Editing a nanobody against a Nitrososphaeria pyridoxamine 5'-phosphate oxidase family protein

A phenylalanine on a β-strand marked the site on this pyridoxamine 5'-phosphate oxidase family protein from Nitrososphaeria, with a tyrosine and two acidic side chains nearby. All structures and binding effects described here were inferred by computation, and none was observed.

Target sequence: MVFDFSFEELNFIVNNECCRLATTSFRNKPHVVPVCYIFVDGCFFISTDYNTKKLKDITNNPFVSLVVDEYVPQNHKGIVVCGDVEIIGRGESFTNIYTRFFNKFDWVRKDPWTEGQAPFLKINPYSKVSWGLKN

Starting nanobody: QVQLQESGGGLVQAGGSLRLSCKASGITVSEVINTWYRQAPGKERELVALIRLKGRTTTVDSVKGRFTISRDNVQNTVYLEMNNLKPEDTAVYYCNALDPEDNVPYWGQGTQVTVSS

Numbering runs sequentially along each chain, without an antibody scheme. In the starting model, binder Ile33 and Leu98 lay against target Phe63 and Tyr126, while binder Arg52 paired with target Asp84 and Glu86. The nanobody framework met target Phe26, Thr59, Asn60 and Pro62. Each variant was built from and compared with the baseline, the best design so far. All edits were in the binder.

1. I33L+T58I+L98F was far inferior to the starting baseline by the score. Binder Ile33 and Leu98 had covered the target's aromatic pair, and Thr58 had hydrogen-bonded to target Glu86, which an isoleucine side chain cannot do. The variant could not be placed reliably, perhaps because of that lost bond or a poorer fit against the rings.

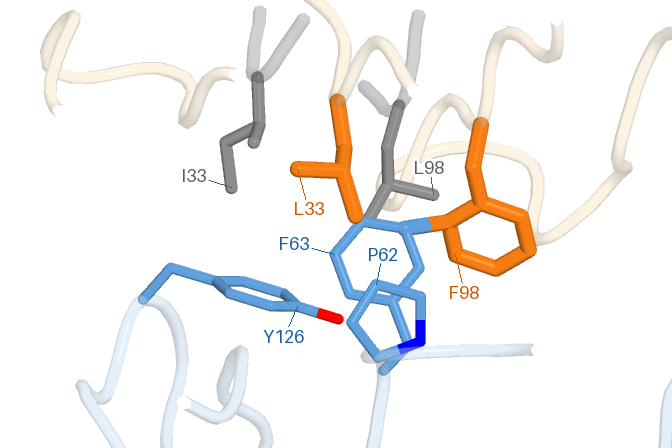
I33L and L98F are shown near target Pro62, Phe63 and Tyr126, with old side chains gray, new ones orange and target residues blue. Here and below, any dashes link polar atoms that lie close in one sampled model; the description keeps to bonds found in a majority of the models.

2. T35S+N103R also proved far inferior. Binder Thr35 had only grazed target Phe63, whereas Asn103 in CDR3 had hydrogen-bonded to target Tyr126. A long, charged arginine may have suited that spot poorly, but no dependable pose emerged to show it.

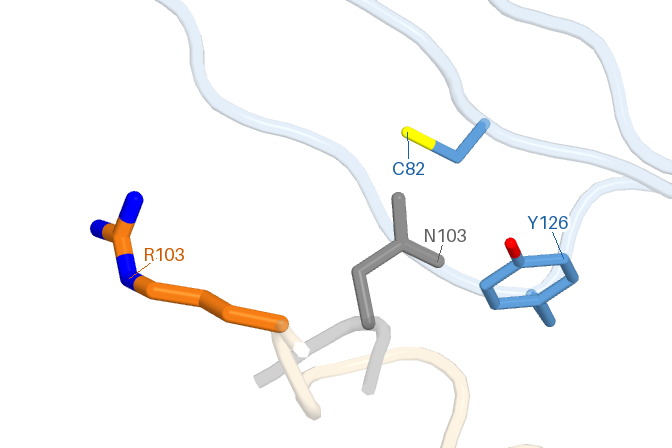
N103R is overlaid on the baseline pose beside target Cys82 and Tyr126.

3. With R52K+R56I+P100K, the design was far inferior by the score. Both CDR2 arginines had formed salt bridges to target Glu86, with Arg52 also reaching Asp84, and binder Pro100 had rested on target Tyr126. Lysine keeps the charge but lacks arginine's broad hydrogen-bonding head, one possible reason the variant's placement became uncertain.

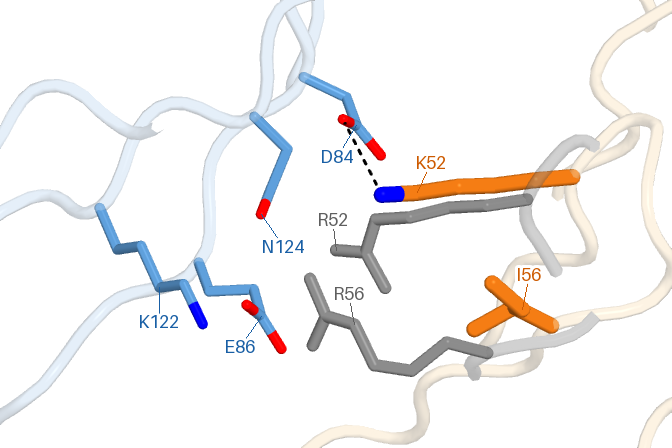
R52K and R56I appear with target Asp84, Glu86, Lys122 and Asn124.

4. E31R+D102T was superior by the score and became the baseline. Neither position, in CDR1 and CDR3 respectively, touched the target consistently before or after, so contacts did not explain the gain. A more positive net charge or altered loop preferences might have contributed.

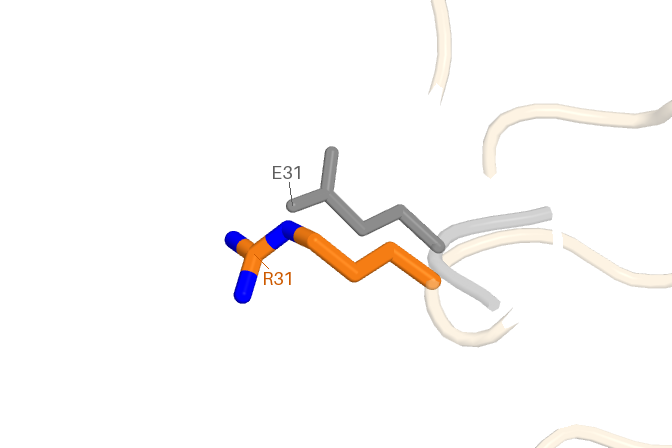
E31R is shown with no target residue close enough to draw.

5. The variant N34L+N103H+P105Q came out superior, and all three edits were carried forward. Binder position 103 exchanged its hydrogen bond to target Tyr126 for histidine packing against Cys82. Binder Gln105 reached target Phe63, where proline had made no lasting contact, while Leu34 in CDR1 stayed off the interface. Wider coverage by CDR3 plausibly helped, although no edit was tested alone.

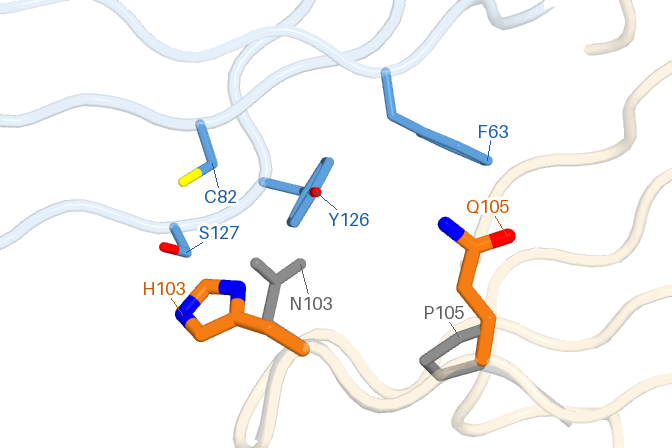
N103H and P105Q are drawn with target Phe63, Cys82, Tyr126 and Ser127.

6. By the score, V32T+L53V+R56T was superior, making it the new baseline. Binder Arg56 had formed a salt bridge to target Glu86 and a hydrogen bond to Asn124, but sat near the target's positive Lys122. Threonine made no persistent contact, nor did binder positions 32 and 53 in either form. Relief of repulsion may have offset the lost bonds, or the other edits may have helped indirectly.

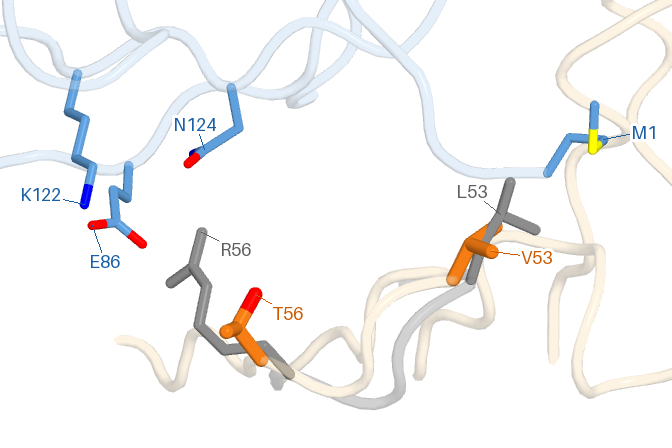
R56T and L53V are shown with target Met1, Glu86, Lys122 and Asn124.

7. L50V+R52K+P100E was far inferior to that baseline. Binder Leu50 in CDR2 had lain against target Phe63 and Asp84, while Arg52 bridged both acids and touched target Asn124. No reliable pose remained. Valine's shorter reach, lysine's smaller charged group and the loss of proline from target Tyr126 were all possible causes.

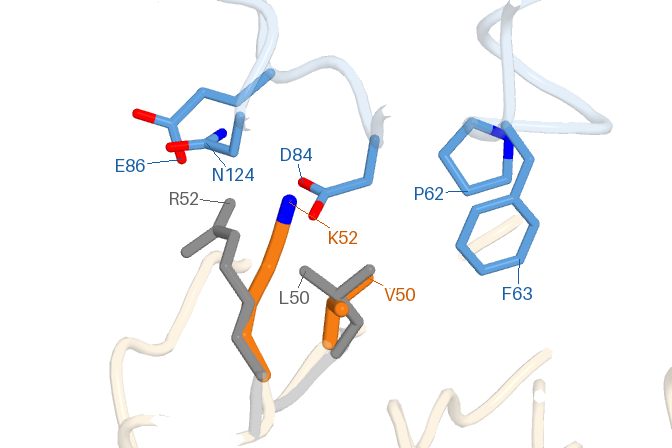
R52K and L50V are overlaid on the baseline pose near target Pro62, Phe63, Asp84, Glu86 and Asn124.

8. L50R+T58M+L98I gave a far inferior design by the score. It put a charge where binder Leu50 had met target Phe63, removed the hydroxyl that bonded to target Glu86, and changed the branching of binder Leu98 beside the aromatic pair. Any of these could have contributed to its uncertain placement.

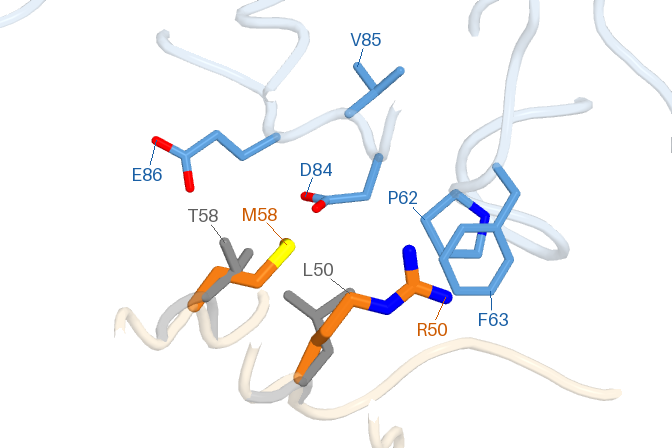
L50R and T58M are laid onto the baseline pose with target Pro62, Phe63, Asp84, Val85 and Glu86.

9. T58Y+L98F was likewise far inferior. Binder Tyr58 still leaned on target Glu86 but hydrogen-bonded to the backbone of Ile87 instead, and Phe98 still met both target rings. Elsewhere, binder Leu50 and Gln105 lost their packing with target Phe63, and binder His103 left target Cys82. The bulkier side chains may have kept their own contacts at their neighbours' expense.

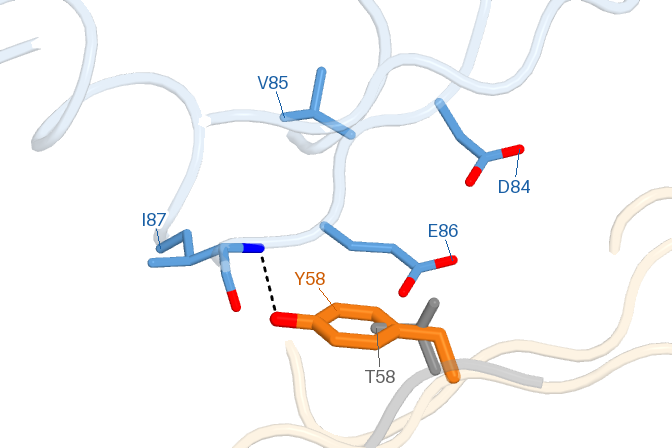
T58Y appears beside target Asp84, Val85, Glu86 and Ile87.

10. The score rated I33Q+L50T+H103R far inferior. Two hydrophobic binder residues on target Phe63 became polar, and arginine replaced the histidine against target Cys82. The variant found no convincing pose, consistent with the cost of burying polar groups against a largely nonpolar surface.

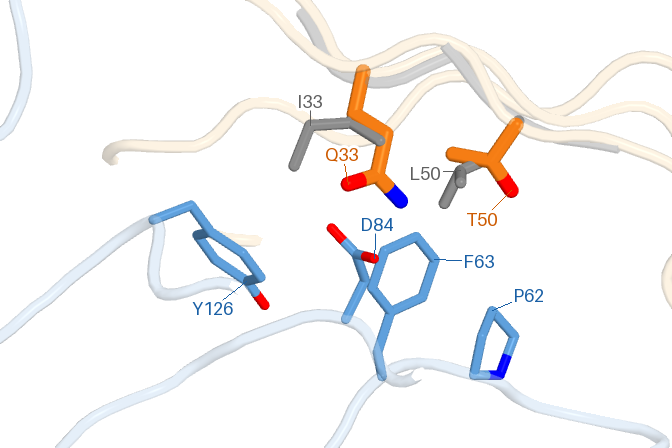
I33Q and L50T are superimposed on the baseline pose near target Pro62, Phe63, Asp84 and Tyr126.

11. T58N+H103M was inferior by the score. Binder Asn58 stayed against target Glu86 but lost threonine's hydrogen bond. Binder Met103 touched target Tyr126 as well as Cys82, and binder Leu50 shifted from target Phe63 to Pro62. The added packing may have been too little to repay the missing bond.

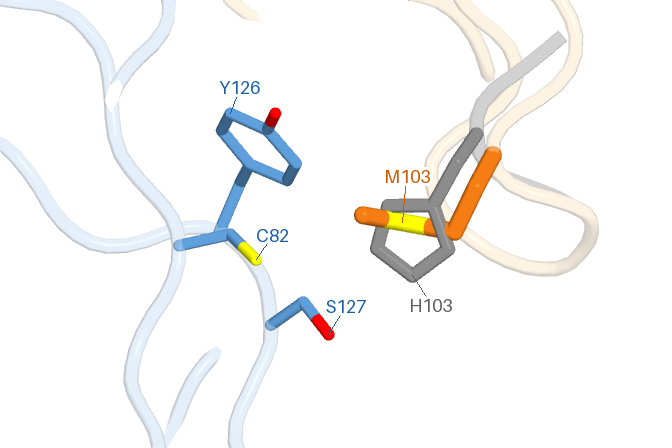
H103M is shown with target Cys82, Tyr126 and Ser127.

12. R31K+K54D+E101K was about level with the baseline and was not kept. Binder positions 31 and 101 stayed off the interface, and Asp54 in CDR2 merely brushed target Met1. Binder Glu44 gained a salt bridge to target Lys56, and binder Leu50 again moved from target Phe63 to Pro62, suggesting that this shift need not be costly.

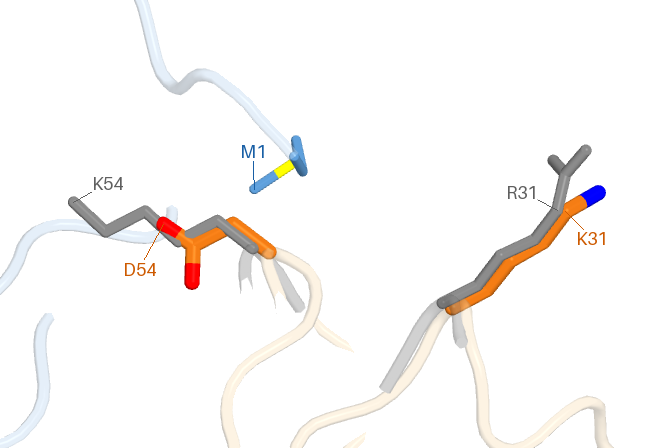
K54D and R31K are drawn with target Met1.

13. R52H+P100T+Q105V turned out far inferior by the score. Histidine, shorter than arginine and mostly neutral, was unlikely to bridge target Asp84 and Glu86. The other edits replaced binder residues resting on target Tyr126 and Phe63, and the resulting pose was too uncertain to interpret.

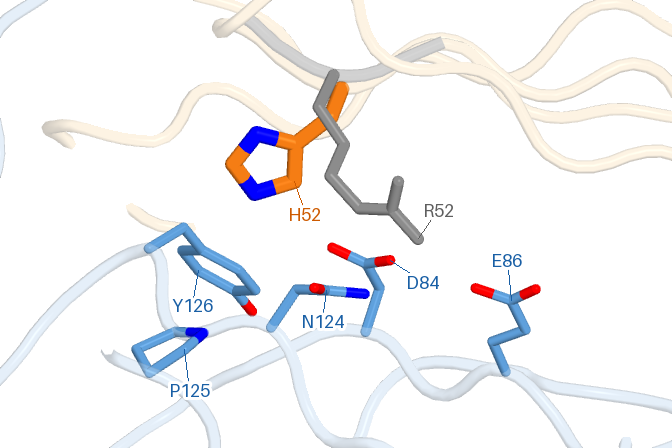
R52H appears with target Asp84, Glu86, Asn124, Pro125 and Tyr126.

14. For T58L+L98F+Q105L, the result was far inferior. Leucine at binder position 58 could offer no side-chain hydrogen bond to target Glu86, while the other edits reshaped the surface facing target Phe63. No trustworthy pose was found, so extra hydrophobicity seemed a poor substitute for fit.

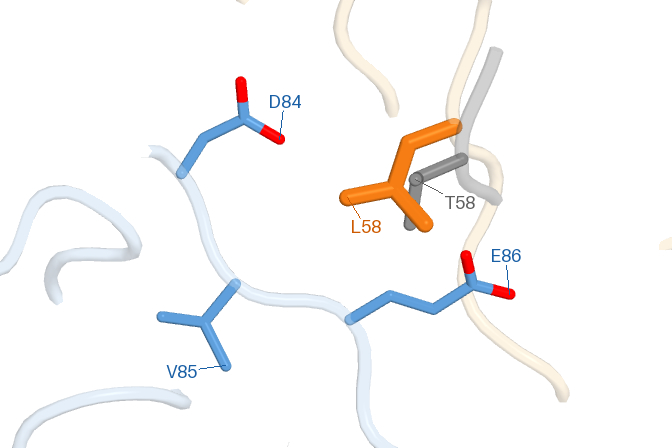
T58L is shown beside target Asp84, Val85 and Glu86.

15. I33V+R52Q+L98Y was far inferior by the score. Glutamine removed the binder charge that had paired with target Asp84 and Glu86, while one side chain on the aromatic pair shrank and the other grew. Both charge pairing and packing may have suffered, though the variant could not be positioned with confidence.

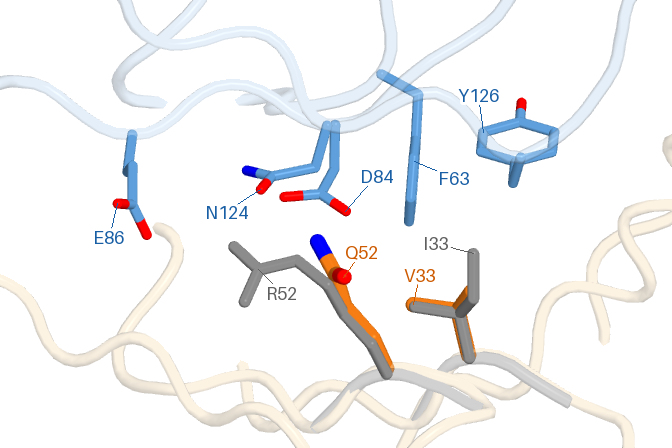
R52Q and I33V are overlaid on the baseline pose with target Phe63, Asp84, Glu86, Asn124 and Tyr126.

The best design overall was variant 6, carrying E31R+V32T+N34L+L53V+R56T+D102T+N103H+P105Q. It was far superior to the start by the score, and its interface was predicted with moderate confidence.

Final sequence: QVQLQESGGGLVQAGGSLRLSCKASGITVSRTILTWYRQAPGKERELVALIRVKGTTTTVDSVKGRFTISRDNVQNTVYLEMNNLKPEDTAVYYCNALDPETHVQYWGQGTQVTVSS

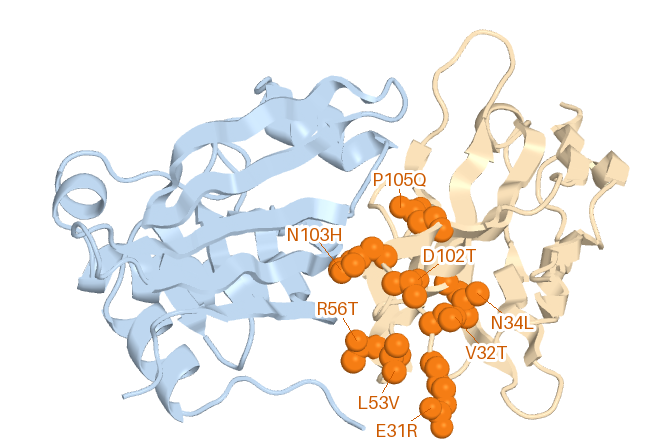
The whole final complex is shown with the target pale blue, the binder pale orange and side chains that differ from the start as orange spheres.

For this target, the predictions favored aliphatic cover for Phe63 and Tyr126, supplied by binder Ile33, Leu50, Leu98 and Pro100. At target Asp84 and Glu86, they favored binder Arg52 bridging both acids and the small hydroxyl side chain of Thr58 bonding to Glu86. Every variant that altered these binder positions was inferior, although edits always came in groups, leaving individual costs unknown. The unedited framework residues Tyr37, Glu44, Arg45 and Leu47 completed the interface around target Phe26, Arg27, Thr59, Asn60 and Pro62.

Predicted gains came from outside that core, in variants that included binder His103 against target Cys82, binder Gln105 against target Phe63, and a small neutral residue at binder position 56. The predictions argued against combinations that put aromatic bulk at binder position 98, polar residues at 33 or 50, or arginine at 103, and against giving up Arg52 or the hydrogen bond of Thr58.